# Antibody Replacements Against an Actinomycete Carrier Domain-Containing Protein

The target is a carrier domain-containing protein from Actinomycetes.

Target sequence: MDRTIHAQVLDIVREALRLDDFDPAWDFFDLGADSLTVVRIVELVRDRCGADVWITDAFDAPDVDAFAELAATRGPAADGNSAPAPVDAP

Starting antibody Fv, heavy chain (HC) and light chain (LC), each numbered sequentially from its first residue: VH: QVQLQESGPGLVAPSQSLSITCTVSGFSLTSHRVNWVRQPPGKGLEWLGMISAGGRASYNSALKSRLSISKDNSKSQVFLKMNSLHTDDTARYYCARDQSMSLAYWGQGTTLTVSS VL: DIVLTQSPASLSASVGETVTITCRASGNLDFMVAWYQQKQGKSPQLLVYSASVLADGVPSRFSGSGSGTQYSLKINSLQPEDFGSYYCQHAEGYILTFGGGTKLEIK

The two are predicted to dock like this:
Amino acid sequence: MDRTIHAQVLDIVREALRLDDFDPAWDFFDLGADSLTVVRIVELVRDRCGADVWITDAFDAPDVDAFAELAATRGPAADGNSAPAPVDAP
Amino acid sequence: QVQLQESGPGLVAPSQSLSITCTVSGFSLTSHRVNWVRQPPGKGLEWLGMISAGGRASYNSALKSRLSISKDNSKSQVFLKMNSLHTDDTARYYCARDQSMSLAYWGQGTTLTVSS
Amino acid sequence: DIVLTQSPASLSASVGETVTITCRASGNLDFMVAWYQQKQGKSPQLLVYSASVLADGVPSRFSGSGSGTQYSLKINSLQPEDFGSYYCQHAEGYILTFGGGTKLEIK
């Protein structure tokens, strides 16, 4: 499960940044992301992976791998009745 | 606990270069970004740039041609270099750790005076 | 580039009053707005991040709000220790921009 969500997050990042490949030991800034792209990545991770992650989680992660691991541990909150996630809640 | 401390030359002549060191403790430079901010006397805050955990820097576009930010992870030090100093570069220079797209931890700052 | 215009530039108020400081952006922001307090001769201290979240240890008389192009910091029931300078800040990706500041003085 963790590896499956982890792999999905890496695919989302690759798509959003239009990369052929990337080193997940780099953070989003190192890979050329701007804030809008990071927001989009978080939304896609929530939508596609059902992971309970926030924009601040992405910006505070030391690298993309750490963000993907976090997403994997916060496994799906998704069902058809889930409340919309706050953009920036503790 | 997170601490940052700036040290620099205090006084530098115009046209010379500035080098300021930020020494950090309580966190790793391989896990966190560090920002540089300056404040001229009696004026507001001006962001200068940052260095990422991976060692890549971004800069204030108005100052980019004169700035260089680097670090030494093993010494827990971040370096700010500014070339071609003008008297209006006189300011207090701060380093600060980025967290949640804001600056929660600041050094005490070090004053640079640029004077002939 | 986003320009932050902070108003008022200076403000006089008495202990116990409520004041509001405004930060306007030249384009829509994504709520990545922070507020800082700076006492004379001291480093800035973070008050609010993400537009409305109080930083640790900040008294509840401080509150942040706003969306789009306008953000505000409200200070209810001013205390003597609240006088000083206040700055808004926006982060667009990994580029930070500060407002021009508001000096809050005792009346």

Every structure here is a computed model, and every outcome is a predicted change in binding rather than a measured one; whether any of these antibodies really binds is unknown.

## Trial 1: HC R33E

Q: The starting design serves as the first parent sequence. In CDR-H1, what happens when the positive R33 becomes the negative E33?

A: The replacement is computed to be strongly unfavorable, so the parent sequence stays unchanged. In the parent, the R33 side chain hydrogen-bonds to the backbone of target F59. With E33 the model finds no placement reliable enough to read new contacts from. A likely reason is charge: the target surface here carries several acids, including D27, D30 and D60, and a glutamate adds another negative group.

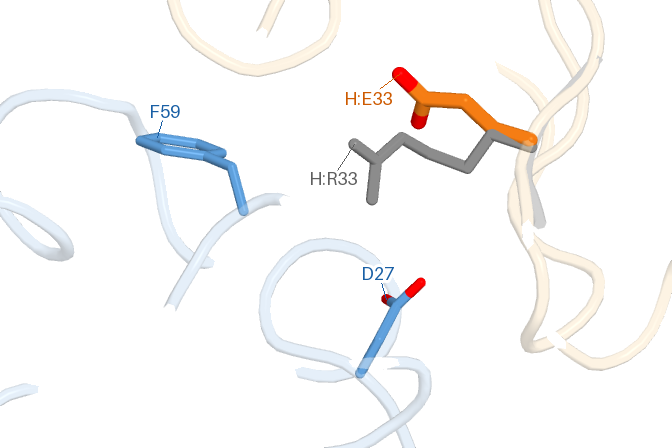
HC R33E laid onto the earlier design's pose, near target D27 and F59; the old side chain is gray, the new one orange and the target's residues blue. Each close-up shows one of several predicted models, with close polar atoms joined by dashes; the description keeps to bonds found in a majority of the models.

## Trial 2: HC S52N

Q: In CDR-H2, S52 sits at the edge of target D27 and D30. What does the longer, amide-bearing N52 do?

A: Strongly favorable is the computed verdict, and N52 joins the parent sequence. S52 makes only marginal contact with D27 and D30, whereas N52 hydrogen-bonds to both. The gain probably comes from a polar, uncharged side chain long enough to reach the two aspartates.

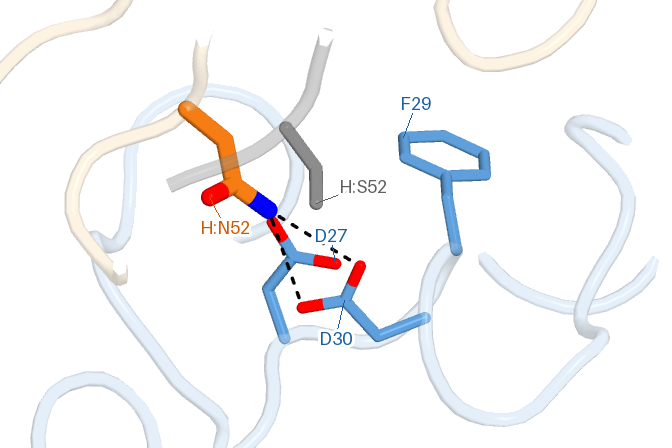
HC S52N beside target D27, F29 and D30.

## Trial 3: HC R56S, HC S100K, LC E92I and LC Y94S

Q: Four replacements arrive together, in CDR-H2, CDR-H3 and, twice, CDR-L3. How does the set fare?

A: As a group they are computed to be strongly unfavorable, and none is kept. In the parent, HC R56 forms a salt bridge with target D30 and lies against W26. HC S100 touches T56 and hydrogen-bonds to D60 through both its backbone and its side chain. LC Y94 hydrogen-bonds to D27 and touches F29, while LC E92 sits near D34, a like charge. The variant has no dependable pose, so its contacts are unknown. Losing the R56 and Y94 side chains may contribute, but the trial cannot divide the blame.

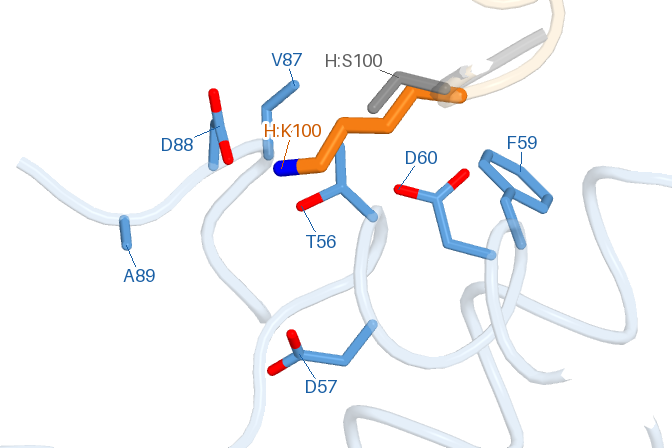
HC S100K laid onto the earlier design's pose, near target T56, F59 and D60.

## Trial 4: HC N52D, HC A53V, HC S100D and LC D30E

Q: Here two heavy-chain positions gain an acid, A53 gains bulk, and LC D30 gains length. Does the parent sequence tolerate this?

A: No: the combination is computed to be strongly unfavorable, and the parent sequence stands. Before the change, N52 hydrogen-bonds to target D27 and D30, A53 rests on P62, S100 bonds to D60, and LC D30 hydrogen-bonds to S35 while touching L36. No trustworthy pose emerges afterwards. New acids at HC 52 and HC 100 would face target aspartates, a plausible source of repulsion, though the four effects cannot be separated.

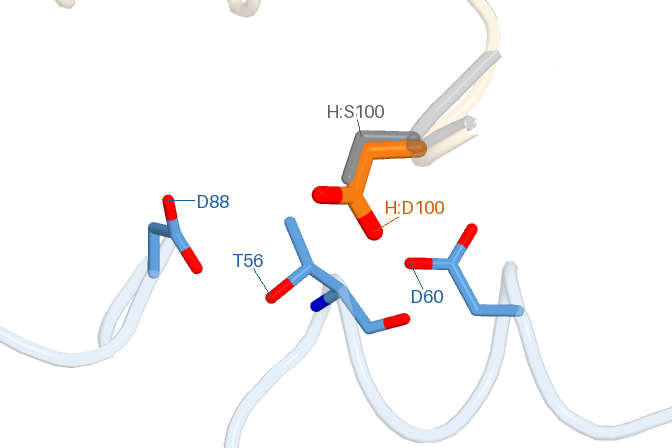
HC S100D laid onto the earlier design's pose, near target T56, D60 and D88.

## Trial 5: HC S100D

Q: What does the CDR-H3 replacement S100D do on its own?

A: It is computed to be strongly unfavorable even alone, and S100 remains. The modelled antibody takes up a different pose. S100 had contacted target T56 and hydrogen-bonded to D60; D100 instead touches W54 and I55 and hydrogen-bonds to the backbone of I55 and T56. New bonds therefore do not rescue the prediction. Repulsion between D100 and D60 may be what disfavors the original arrangement.

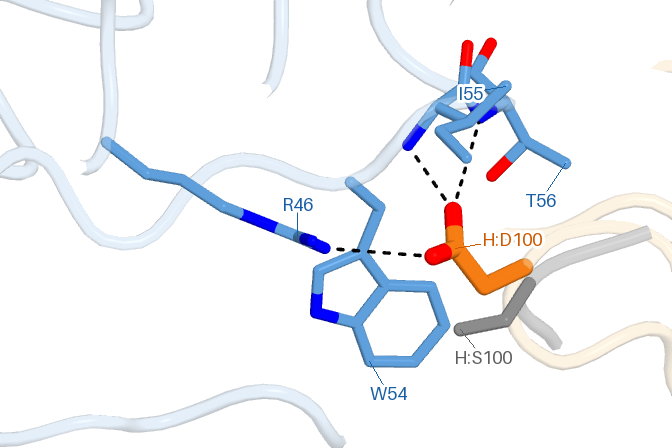
HC S100D near target R46, W54, I55 and T56, with the old binder laid onto the new pose.

## Trial 6: LC L29I

Q: L29 lies in CDR-L1. Does exchanging it for its isomer, isoleucine, matter?

A: The replacement is computed to be neutral, and L29 is retained. Neither side chain makes a steady contact with the target. Two hydrophobic residues of equal size, both away from the interface, would be expected to behave alike.

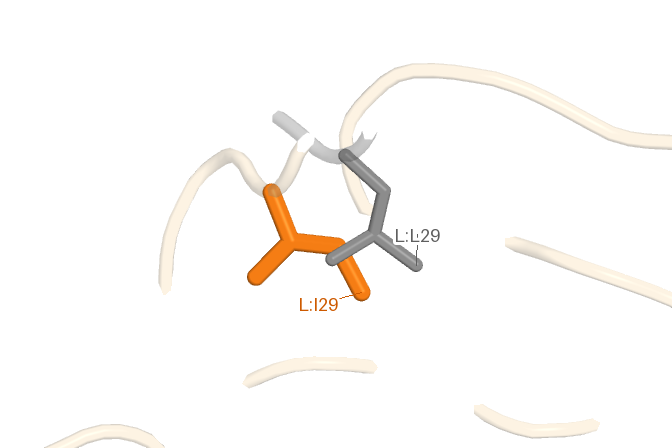
LC L29I, with no target residue close enough to be drawn.

## Trial 7: LC G93V

Q: G93 in CDR-L3 has no side chain beyond a hydrogen. What follows from adding valine's branched one?

A: A strongly unfavorable change is computed, and G93 stays. The glycine only brushes target F29 and S35. V93 gains a backbone hydrogen bond to S35 and contacts S35 and F59, but the whole pose shifts: HC M101 loses F29, while HC M50 and HC S58 pick it up. Local gains thus accompany a poorer prediction, perhaps because the added bulk disturbs a close fit.

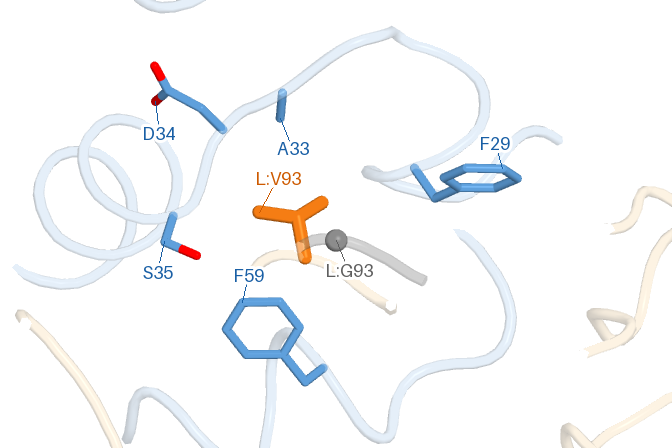
LC G93V near target F29, D34, S35 and F59.

## Trial 8: LC F31G

Q: In CDR-L1, what is lost if the aromatic F31 is cut back to glycine?

A: This truncation is computed to be unfavorable, though less severely than the preceding valine replacement, and F31 is kept. The phenylalanine lies against target V39 and I55, both hydrophobic. G31 has no steady contact with the target. The simplest inference is that the lost hydrophobic contact costs predicted binding.

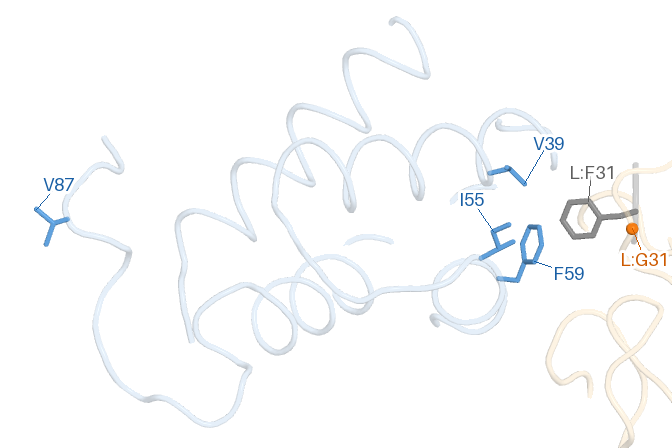
LC F31G near target V39, I55 and F59.

## Trial 9: LC Y94H

Q: Y94 in CDR-L3 hydrogen-bonds to target D27 and touches D27 and F29. Can histidine take over?

A: Yes, the exchange is computed to be favorable, and H94 enters the parent sequence beside HC N52. H94 keeps the hydrogen bond to D27 and the contact with F29, and also lies against D30. Elsewhere, LC F31 gains contact with F59. Histidine remains aromatic and can carry positive charge, which may suit a site flanked by two aspartates.

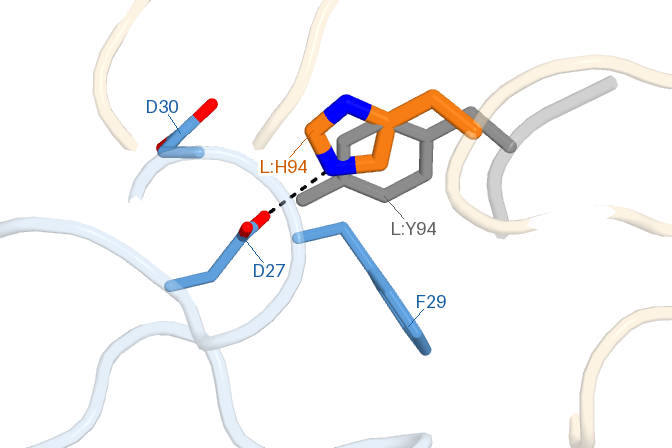
LC Y94H near target D27, F29 and D30.

## Trial 10: LC V53E

Q: V53 belongs to CDR-L2. Does a negative charge there make a difference?

A: Its effect is computed to be neutral, so V53 stays for now. Neither V53 nor E53 makes a steady contact with the target. Distance from the interface probably explains why even a change from hydrophobic to charged has little predicted effect.

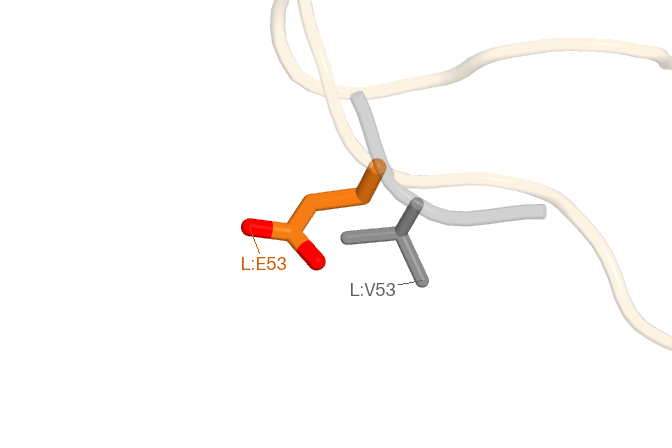
LC V53E, with no target residue close enough to be drawn.

## Trial 11: HC R56K

Q: Lysine preserves the positive charge of R56 in CDR-H2. Is charge enough?

A: Apparently not: the replacement is computed to be unfavorable, and R56 remains. In the current parent, R56 hydrogen-bonds to the backbone of target A25, lies against W26 and D30, and forms a salt bridge with D30. K56 retains only slight contact with W26 and D30. Arginine's larger, flatter charged group may hold this surface better than lysine's single amine.

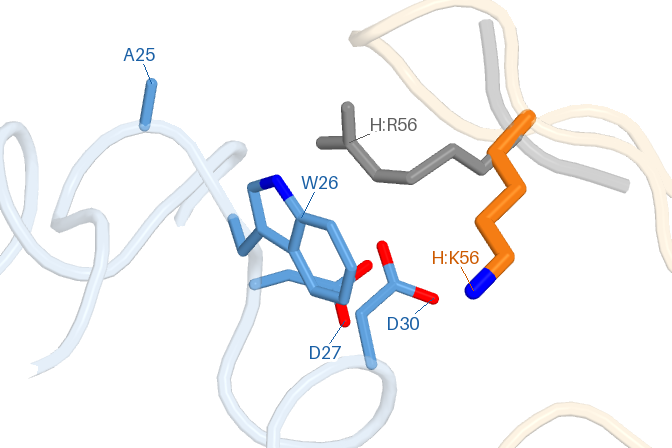
HC R56K near target A25, W26, D27 and D30.

## Trial 12: HC S31G

Q: S31 in CDR-H1 sits at the margin of target D60 and P62. Does removing its side chain matter?

A: The change is computed to be neutral, and S31 is retained. Serine and glycine alike make only marginal contact with D60 and P62. With so little touching the target before or after, a small predicted effect is unsurprising.

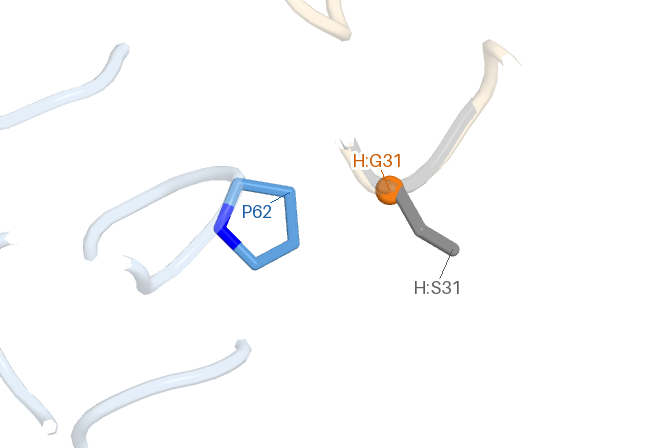
HC S31G near target P62.

## Trial 13: HC H32Y, HC N52S, LC V53N and LC L96A

Q: This set returns HC 52 to serine and changes three residues that have no steady target contact. What is the combined effect?

A: Together they are computed to be strongly unfavorable, and the parent sequence keeps all four original residues. N52 had hydrogen-bonded to target D27 and D30; S52 falls back to marginal contact. HC 32, LC 53 and LC 96 show no steady contact before or after. Losing the N52 bonds is a reasonable partial explanation, in line with the earlier S52N trial, but the other three may contribute indirectly.

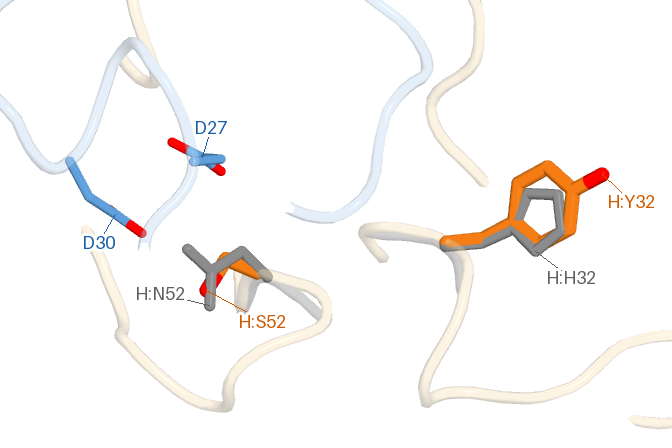
HC N52S and HC H32Y near target D27 and D30, with the old binder laid onto the new pose.

## Trial 14: HC R56E

Q: Lysine kept the charge at HC 56. What if glutamate reverses it?

A: Reversal is computed to be strongly unfavorable, a heavier penalty than lysine's, and R56 stays. The hydrogen bond to the backbone of target A25, the contact with W26 and the salt bridge with D30 all disappear, leaving E56 with slight contact to D30. Like charges facing each other probably add to the loss of arginine's contacts.

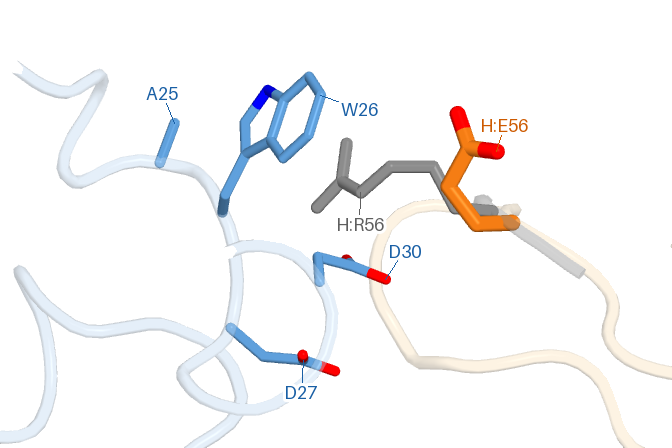
HC R56E near target A25, W26, D27 and D30.

## Trial 15: LC G93Y

Q: Valine has been tried at LC 93. How does a large aromatic residue do there?

A: Tyrosine too is computed to be strongly unfavorable, and G93 is kept. Y93 touches target F28 and F29 and gains a backbone hydrogen bond to S35. Meanwhile LC D30 loses its hydrogen bond to S35, LC F31 loses F59, and LC H94 loses its hydrogen bond to D27. As with valine, bulk at this position may displace neighbors that were better placed.

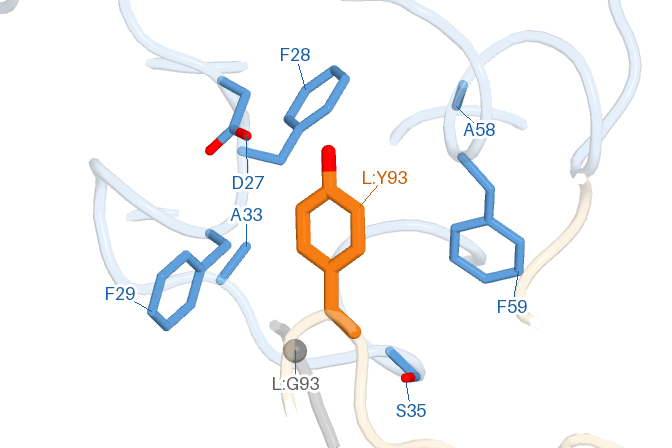
LC G93Y near target F28, F29, S35 and F59.

## Trial 16: HC A53S, HC S100A, LC D30E and LC F31S

Q: Four contact residues change modestly in size or polarity. Does the interface hold?

A: The set is computed to be unfavorable, and the parent sequence is unchanged. S53 still touches target P62. A100 keeps the backbone hydrogen bond to D60 but loses the side-chain one. E30 still touches L36 yet loses its bond to S35, and S31 loses V39 and F59. LC E92 gains a hydrogen bond to the backbone of S35. Loss of the aromatic F31 is a plausible contributor, but the shares remain unresolved.

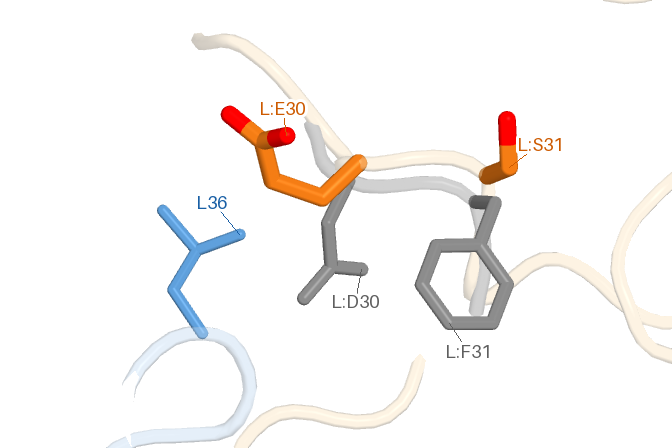
LC F31S and LC D30E near target L36, with the old binder laid onto the new pose.

## Trial 17: HC A57T, HC S100H, LC M32L and LC V53E

Q: Two of these replacements are at contact positions, HC 100 and LC 32; the other two have no steady target contact. What is the result?

A: The combination is computed to be favorable, and all four enter the parent sequence. H100 preserves both hydrogen bonds to target D60, backbone and side chain, and adds contact with T56. L32 keeps M32's contact with F59 and also touches S35. HC 57 and LC 53 remain without steady contacts, and V53E alone was neutral. The added contacts at HC 100 and LC 32 may explain the gain, but neither is isolated.

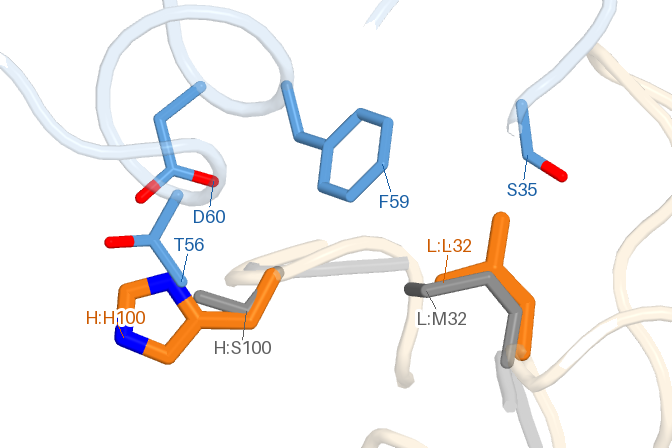
HC S100H and LC M32L near target S35, T56, F59 and D60.

## The final design

The overall best design is the last parent sequence, carrying HC S52N, A57T and S100H with LC M32L, V53E and Y94H. Against the starting design, it is computed to be strongly favorable.

Final antibody Fv, HC and LC: VH: QVQLQESGPGLVAPSQSLSITCTVSGFSLTSHRVNWVRQPPGKGLEWLGMINAGGRTSYNSALKSRLSISKDNSKSQVFLKMNSLHTDDTARYYCARDQHMSLAYWGQGTTLTVSS VL: DIVLTQSPASLSASVGETVTITCRASGNLDFLVAWYQQKQGKSPQLLVYSASELADGVPSRFSGSGSGTQYSLKINSLQPEDFGSYYCQHAEGHILTFGGGTKLEIK

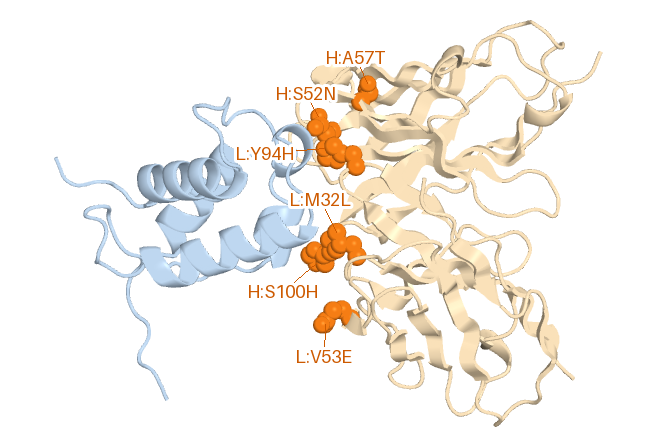
The whole final complex, target pale blue and binder pale orange, with the side chains that differ from the start shown as orange spheres.

## What this target wants from a binder

The predictions favor a binder that answers the target's acids with polar or positive side chains and its hydrophobic patch with hydrophobic ones.

On the heavy chain, position 52 favors asparagine, which reaches target D27 and D30. Position 33 favors arginine over glutamate. Position 56 favors arginine: lysine is predicted to be worse and glutamate much worse. Position 100 needs a side chain compatible with D60. Serine and histidine both bond to it, and aspartate alone is strongly disfavored; histidine's advantage over serine is seen only within a group.

On the light chain, position 31 favors phenylalanine, set against V39, I55 and F59. Position 94 favors histidine over tyrosine, near D27, F29 and D30. Position 93 favors glycine, since both valine and tyrosine are strongly disfavored despite making new contacts. Leucine at 32 and aspartate at 30 fit the final model, but have been tested only in groups.

The main things to avoid are acids at HC 33, 56 and 100, bulk at LC 93, and loss of the aromatic ring at LC 31. Single replacements at HC 31, LC 29 and LC 53 look neutral, so those positions offer freedom rather than leverage. A new contact is not a gain in itself: it helps only if the rest of the interface stays in place.